Fitting a nanobody to a Sphingomonas plasmid stabilization protein

How can a binder cover exposed hydrophobic side chains when charged ones lie right beside them? This largely helical site on a plasmid stabilization protein from an unclassified Sphingomonas mixes leucines, an isoleucine and a tryptophan with acidic groups, which are costly to take out of water without a partner.

Target: MILRWSQTARDDLTDILLHIAADDPAMALRFIDGLTTVGEALLDAPRGYPIVDGIRAKNIRRRSYRGYGLYYRVMGERLTILRVLHGARDVHSLLDKNPATD

Starting nanobody: QVQLVESGGGLVQAGGSLRLSCAASRRTSDDVPGAWFRQAPGKEREFVAKISRSQGSQTYGDSVKGRFTISRDKGKNTVYLQMDSLKPEDTAVYYCAAIELQFRGNSVTHNLYWGQGTQVTVSS

Predicted starting complex, target first:
């Protein structure tokens, strides 16, 4: 199974890292290392995390890490992380644009 | 590897202006410089400004709000810091910061890079 990060998720990671580095540069590297390690570990249990309810896109799953959600989908031999978002706010509006691709 | 080149520092009178630039090499698969920090002698490094990669929103440290403006040149991987109404307290070495993310197979690696710094000195 192949892990992929969408371009939008890659942008999310960059913004998160800069956000944390503004307050605590030493913590930023440890946080992003933890976040990406959690993302890589999804391959150990691709369908082990809950499907997100209440959105139009189907089969989007969420794993939490320290106040962030990694939103991903499994299709065939590909696990794609679609977004990395702070909190569980209105994910519907944030995933509407193109949640099924990338 | 990413190389960051700062420029535009110098000596300026209080009330004056300077514009700093930070350019990154295009060896990265991912990012342009997105933040500025500064460090005065004997003090800890202080956040100055950042610009979000995805939406371009700006955030500023409290001591520079309303006087400094961060911006980005999309075509040249360059980030700017326009510094207006400069005060002696702004005297510091200014550093830009960039993030390199590399996606290789099922692995992600990351680095936070700092430039060499450019000296800004504001005389009274």
């Amino acid at each position: 199974m192949i892990l992929r990060w969408s371009q939008t998720a890659r942008d999310d990671l960059t913004d998160i890292l800069l956000h944390i580095a503004a307050d605590d540069p030493a913590m930023a590297l440890r946080f992003i290392d933890g976040l990406t390690t959690v993302g890589e570990a999804l391959l150990d249990a691709p369908r082990g995390y809950p499907i997100v309810d209440g959105i139009r896109a189907k089969n989007i799953r969420r794993r939490s890490y320290r106040g962030y959600g990694l939103y991903y989908r499994v299709m065939g031999e590909r696990l794609t992380i679609l977004r990395v978002l702070h909190g569980a706010r209105d994910v519907h509006s944030l995933l509407d644009k193109n949640p099924a691709t990338d | 590897q990413v190389q960051l080149v700062e420029s535009g520092g110098g000596l300026v009178q209080a009330g004056g202006s300077l514009r700093l630039s930070c350019a990154a090499s295009r060896r990265t698969s991912d990012d342009v410089p997105g933040a500025w920090f500064r460090q005065a002698p004997g003090k800890e490094r202080e956040f100055v400004a950042k610009i979000s990669r995805s939406q371009g929103s700006q955030t500023y440290g409290d001591s520079v709000k309303g006087r400094f403006t961060i911006s980005r040149d999309k075509g040249k991987n360059t980030v700017y810091l326009q510094m207006d109404s400069l005060k002696p307290e702004d005297t510091a070495v200014y550093y830009c910061a960039a993030i390199e993310l590399q996606f290789r197979g099922n692995s992600v690696t990351h680095n936070l890079y700092w430039g060499q710094g450019t000296q800004v000195t504001v005389s009274s």

Every structure and outcome here comes from computation, with nothing measured at the bench. Numbering is sequential along each chain and follows no antibody scheme. Each variant makes replacements in the baseline, the best nanobody so far.

Problem. Binder Ser52 and Ser54, in CDR2, both hydrogen-bond to target Asp15. What does S52D/S54P do?

Solution. Predicted binding is about the same, and the baseline stays. Pro54 has no steady contact, and Asp52 sits near the like charges of target Asp11 and Asp15. The serine hydrogen bonds seem to contribute little.

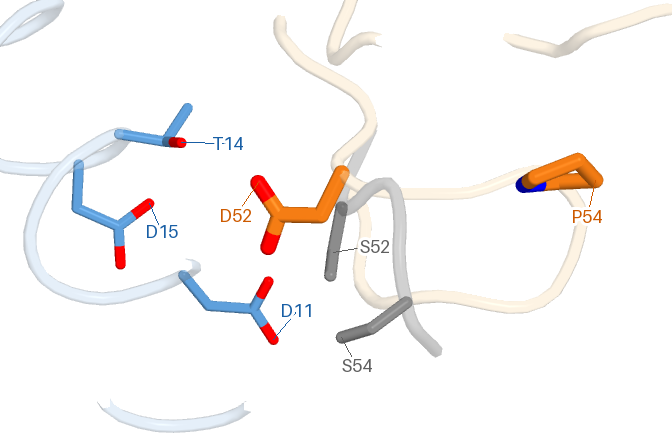
S52D/S54P near target Asp11, Thr14 and Asp15, with the old binder overlaid on the new pose, old side chains gray, new ones orange and target residues blue. Each close-up shows one of several predicted models, with close polar atoms joined by dashes; a bond that most other predictions lack is treated as absent in the text.

Problem. In CDR3, Asn106 touches target Leu3 and Leu43 and hydrogen-bonds to the Leu3 backbone. Binder Val108 rests against target Trp5 and Thr36, its backbone bonding to Glu40. How does N106S/V108P fare?

Solution. It is a better predicted binder and becomes the baseline. Ser106 has no steady partner, and Pro108 only grazes target Asp33, Thr36 and Glu40. The pose shifts, bringing binder Phe37 onto target Leu18. Local contacts do not explain the gain, though proline may usefully stiffen the loop.

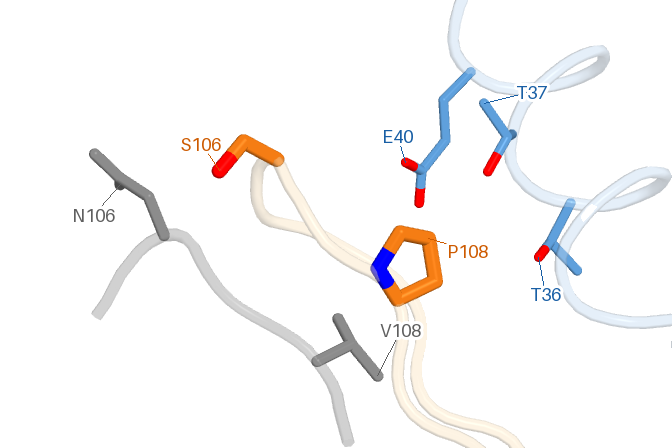
N106S/V108P near target Thr36, Thr37 and Glu40, with the old binder overlaid on the new pose.

Problem. Binder Ser54 now touches target Gln7, while Ser107 in CDR3 has no steady contact. What follows from S54H/S107K?

Solution. The variant is a poorer predicted binder and is dropped. His54 hydrogen-bonds to target Gln7, and Lys107 forms a salt bridge with target Asp33. However, binder His110 loses target Thr36 and binder Leu112 loses target Leu17, which may outweigh those additions.

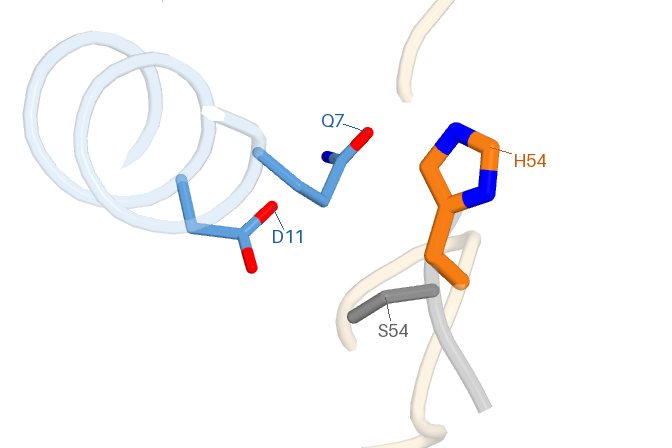
S54H beside target Gln7 and Asp11.

Problem. His110 in CDR3 lies against target Ile32, Asp33 and Thr36, hydrogen-bonding to the threonine. What is the effect of H110L?

Solution. The result is a better predicted binder, which is carried forward. In a shifted pose, Leu110 meets target Leu13, Thr14, Leu17 and Ile32, while binder Ser106 and Ser107 gain hydrogen bonds to target Trp5 and Glu40, respectively. This mostly nonpolar patch probably suits leucine better than a polar imidazole.

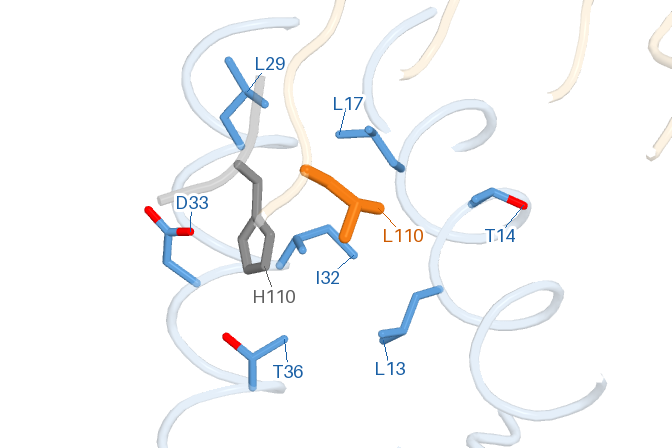
H110L among target Leu13, Thr14, Leu17, Ile32 and Thr36.

Problem. Pro33 in CDR1 has no steady contact, and Ile99 in CDR3 covers target Thr14, Leu17 and Leu18. What happens with P33M/I99E?

Solution. This far poorer predicted binder is discarded. The complex cannot be modelled reliably, so its contacts are unknown. Forcing a carboxylate against leucines is a plausible cause, although Met33 may contribute.

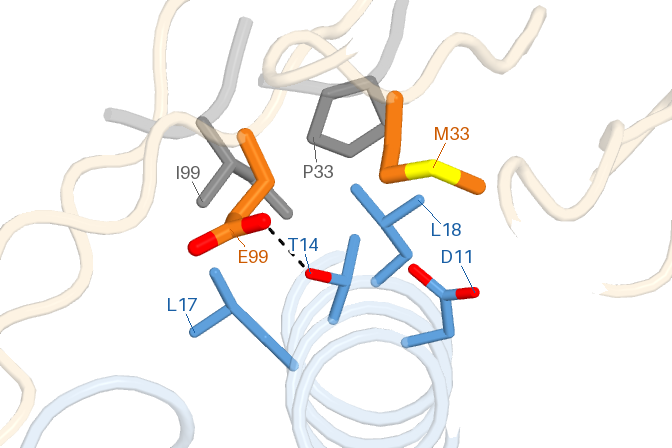
P33M/I99E with target Asp11, Thr14, Leu17 and Leu18.

Problem. Binder Ser107 hydrogen-bonds to target Glu40. What does S107K do alone?

Solution. It gives a comparable predicted binder and is not kept. Lys107 pairs with target Asp33, hydrogen-bonds to Thr37 and touches Thr36 and Glu40. The cost of desolvating and ordering a lysine may cancel these gains.

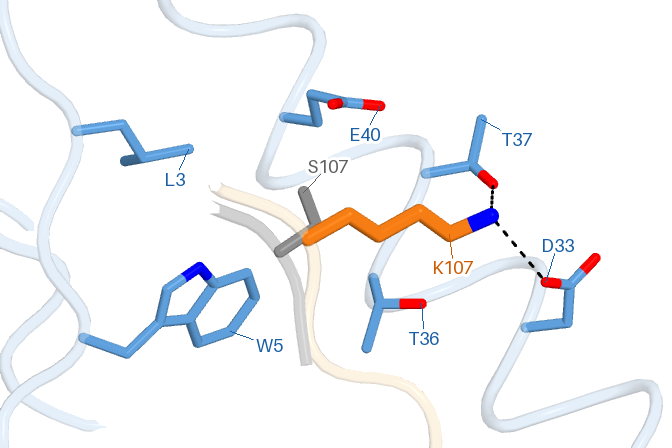
S107K near target Asp33, Thr36, Thr37 and Glu40.

Problem. Leu101 in CDR3 leans on target Arg10. How does L101M compare?

Solution. Predicted binding hardly changes, so leucine stays. Met101 touches the same arginine, suggesting that either nonpolar chain can serve.

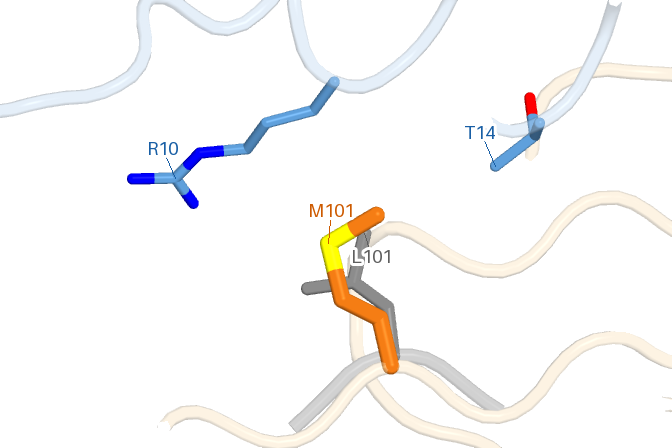
L101M beside target Arg10 and Thr14.

Problem. Binder Ser107 bonds to target Glu40, and binder Leu110 contacts target Leu13, Thr14, Leu17 and Ile32. What comes of S107N/L110F?

Solution. The variant is a similar predicted binder, leaving the baseline in place. Asn107 hydrogen-bonds to target Trp5 and the Thr36 backbone. Phe110 retains target Leu13, Leu17 and Ile32, so the patch apparently accommodates a nonpolar ring.

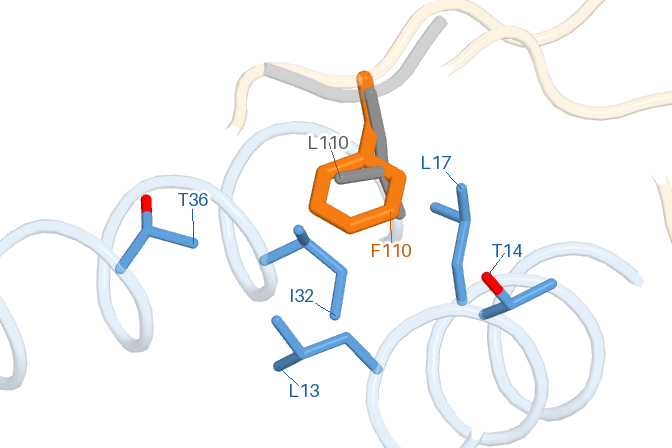
L110F among target Leu13, Leu17 and Ile32.

Problem. Gln55 in CDR2 has no steady partner, while binder Leu110 occupies that same patch. How does Q55S/L110I fare?

Solution. It is a far poorer predicted binder and is set aside. Ser55 just brushes target Asp15, and Ile110 keeps only target Ile32. Isoleucine branches closer to the backbone and may be unable to reach the target leucines, though its effect is not isolated.

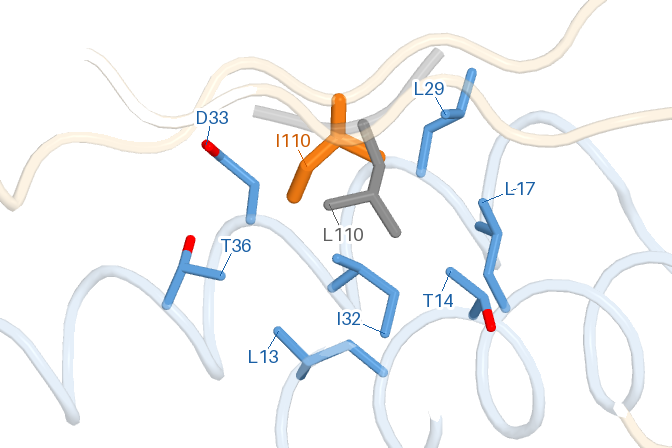
L110I among target Leu13, Thr14, Leu17 and Ile32.

Problem. Asp31 in CDR1 lacks a steady contact. Binder Ser106 touches target Leu3 and bonds through its backbone to Trp5, while binder Ser107 bonds to target Glu40. What does D31Y/S106P/S107W do?

Solution. A far poorer predicted binder results, and the baseline holds. Tyr31 finds no partner, Pro106 keeps the serine's contacts, and Trp107 lies against target Leu3, Thr36 and Glu40. Binder Pro108 loses target Trp5 and Thr36, perhaps because added bulk or rigidity displaces the loop.

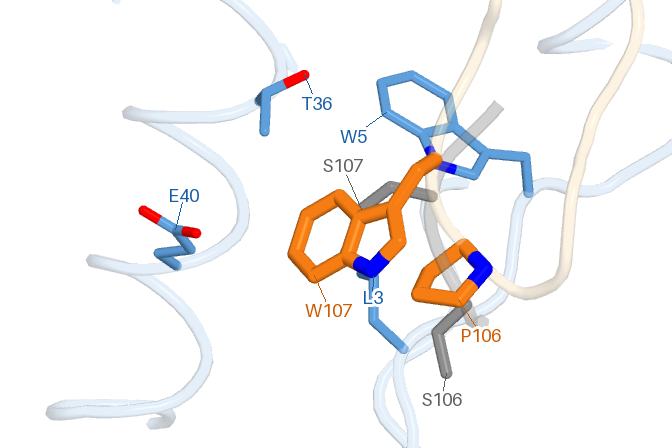
S106P/S107W near target Leu3, Trp5, Thr36 and Glu40.

Problem. Binder Ser52 now has no steady contact, Ile99 covers target Thr14, Leu17 and Leu18, and binder Ser107 bonds to target Glu40. What about S52K/I99V/S107K?

Solution. The combination is a better predicted binder and becomes the baseline. Lys52 and Lys107 form salt bridges with target Asp15 and Asp33, respectively, while Val99 keeps the isoleucine's partners. Since S107K alone made little difference, the gain probably involves the other replacements.

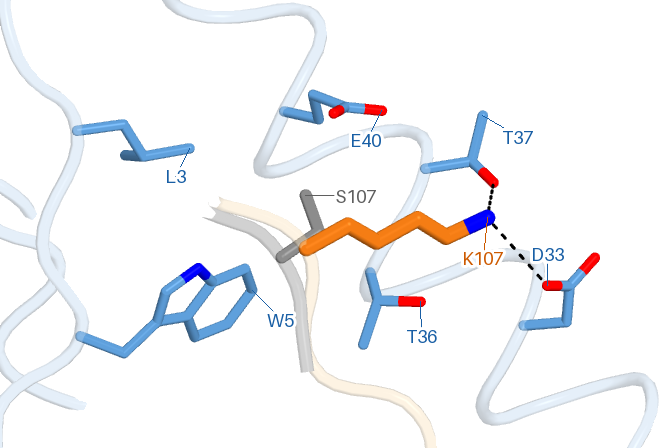
S107K with target Asp33, Thr36, Thr37 and Glu40.

Problem. Lys50 in CDR2 pairs with target Asp15, and binder Lys107 spans target Asp33, Thr36, Thr37 and Glu40. What follows from K50R/K107G?

Solution. The variant is rejected as a far poorer predicted binder. Arg50 keeps the salt bridge and touches target Thr14 and Leu18, while Gly107 offers only a backbone hydrogen bond to target Glu40. Serine managed without lysine's contacts, so glycine's flexibility or arginine's bulk may be responsible.

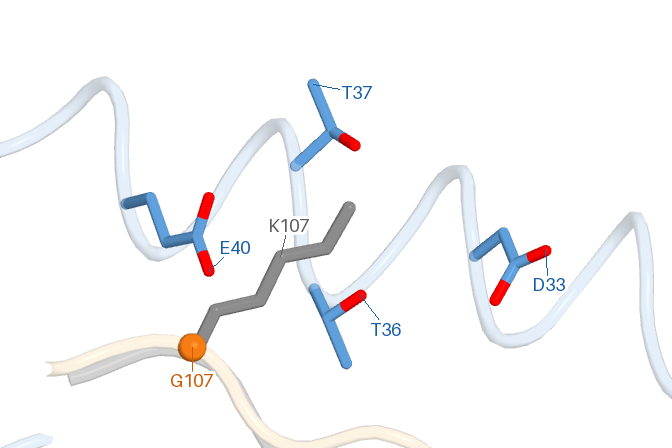
K107G near target Asp33, Thr36, Thr37 and Glu40.

Problem. Binder Pro33 now touches target Thr14, and binder Lys52 pairs with target Asp15. How does P33A/K52F compare?

Solution. It is a better predicted binder, and both replacements are kept. Ala33 only skims target Thr14, while Phe52 lies across target Asp11, Thr14 and Asp15. Binder Lys50 gains target Leu18, and framework Trp114 gains target Pro25. With Lys50 already paired to Asp15, covering the helix may be worth more than another charge, though Ala33 could also help.

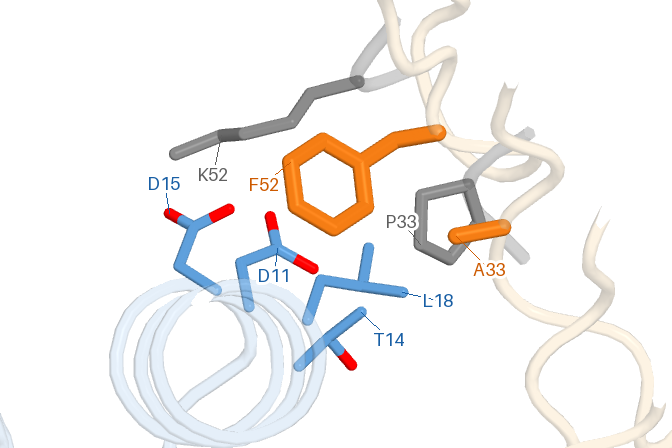
P33A/K52F beside target Asp11, Thr14, Asp15 and Leu18.

Problem. Binder Pro108 nestles against target Trp5, Leu13 and Thr36, while Leu112 in CDR3 has only glancing contacts, including target Leu17 and Leu29. What does P108Y/L112V do?

Solution. It makes a far poorer predicted binder and is dropped. Tyr108 hydrogen-bonds to target Asp33 and Thr36, and Val112 touches target Leu17. Binder Ser106 loses target Leu3 and Trp5, and Lys107 loses its salt bridge, suggesting that the large tyrosine may unseat the loop.

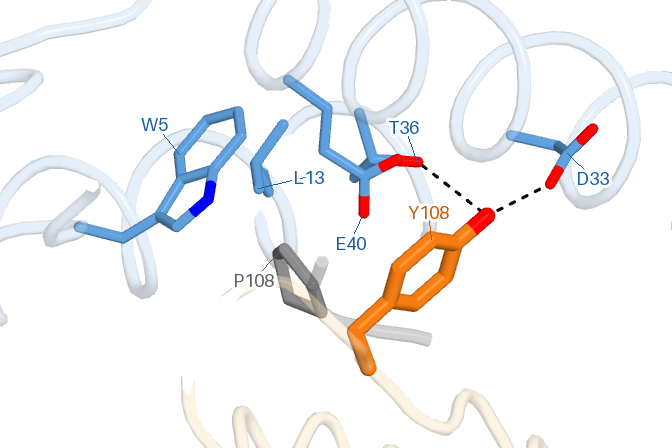
P108Y among target Trp5, Leu13, Asp33 and Thr36.

Problem. Binder Phe52 covers target Asp11, Thr14 and Asp15, and binder Lys107 reaches target Asp33, Thr36, Thr37 and Glu40. What happens with F52N/K107P?

Solution. The baseline stands, as this is a far poorer predicted binder. Asn52 retains only target Asp11, Pro107 scarcely reaches target Glu40, and binder Ser106 and Pro108 both leave target Trp5. Lost helix coverage and a distorted loop could each contribute.

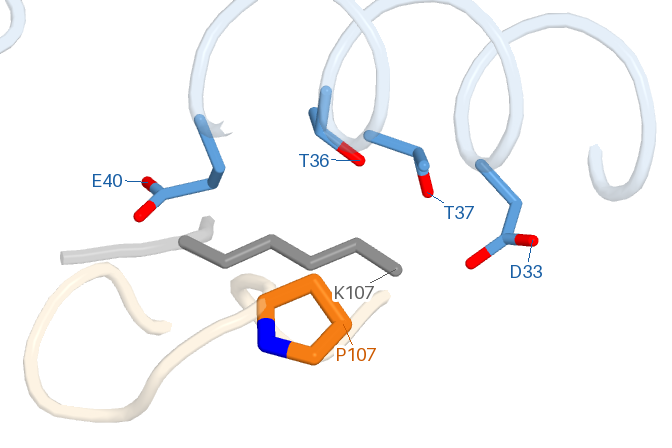
K107P near target Asp33, Thr36, Thr37 and Glu40.

Problem. Binder Ser54 lightly brushes target Gln7 and Asp11. What is the effect of S54Q?

Solution. Predicted binding stays level, and serine remains. Gln54 makes no steady contact, as might be expected at the rim of an interface.

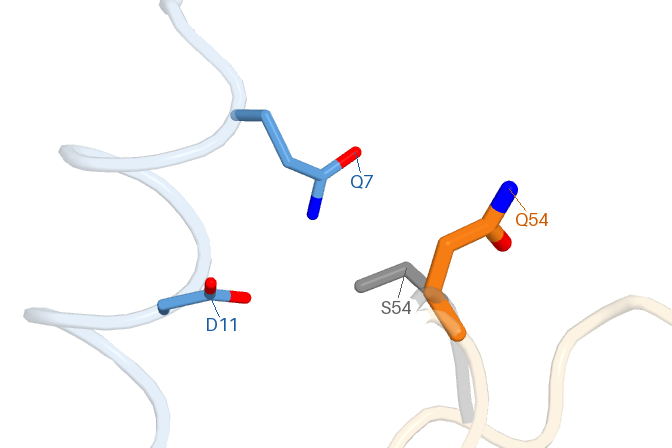
S54Q beside target Gln7 and Asp11.

Problem. Binder Ser54 still grazes target Gln7 and Asp11, and Gln102 in CDR3 has no steady partner. How does S54H/Q102P fare?

Solution. It is a roughly equal predicted binder and is not adopted. His54 touches target Gln7 and hydrogen-bonds to Asp11, while Pro102 finds no partner. A hydrogen bond at the rim probably gains little over one to water.

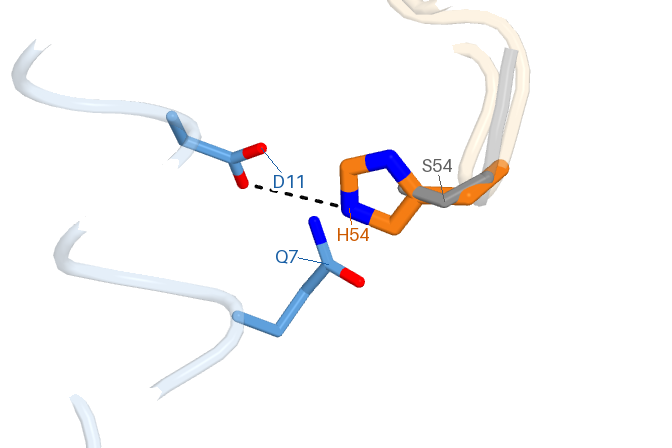
S54H with target Gln7 and Asp11.

The best design overall carries P33A/S52F/I99V/N106S/S107K/V108P/H110L. It is a far better predicted binder than the starting nanobody, with a confidently modelled interface.

Final nanobody: QVQLVESGGGLVQAGGSLRLSCAASRRTSDDVAGAWFRQAPGKEREFVAKIFRSQGSQTYGDSVKGRFTISRDKGKNTVYLQMDSLKPEDTAVYYCAAVELQFRGSKPTLNLYWGQGTQVTVSS

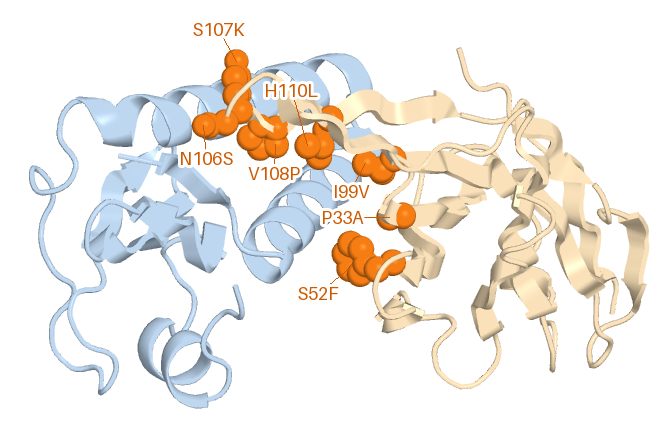
The final complex, with the target pale blue, the binder pale orange and side chains that differ from the start as orange spheres.

Against this target, the predictions favor nonpolar side chains at the center of the interface. Binder position 110 takes leucine or phenylalanine against target Leu13, Leu17 and Ile32, and position 99 takes valine or isoleucine against target Thr14, Leu17 and Leu18. They also favor a CDR3 loop in which Phe103, Ser106 and Pro108 stay on target Trp5, with lysine, serine or asparagine at 107. Around target Asp15, the preferred arrangement is a salt bridge from binder Lys50 with Phe52 covering the helix, while position 54 offers little to gain.

The predictions disfavor variants with an acid at binder position 99, isoleucine at 110, tyrosine at 108, or glycine, proline or tryptophan at 107, although each of these came with other replacements. Added polar contacts are no reliable route to a better predicted binder, especially when existing packing is lost.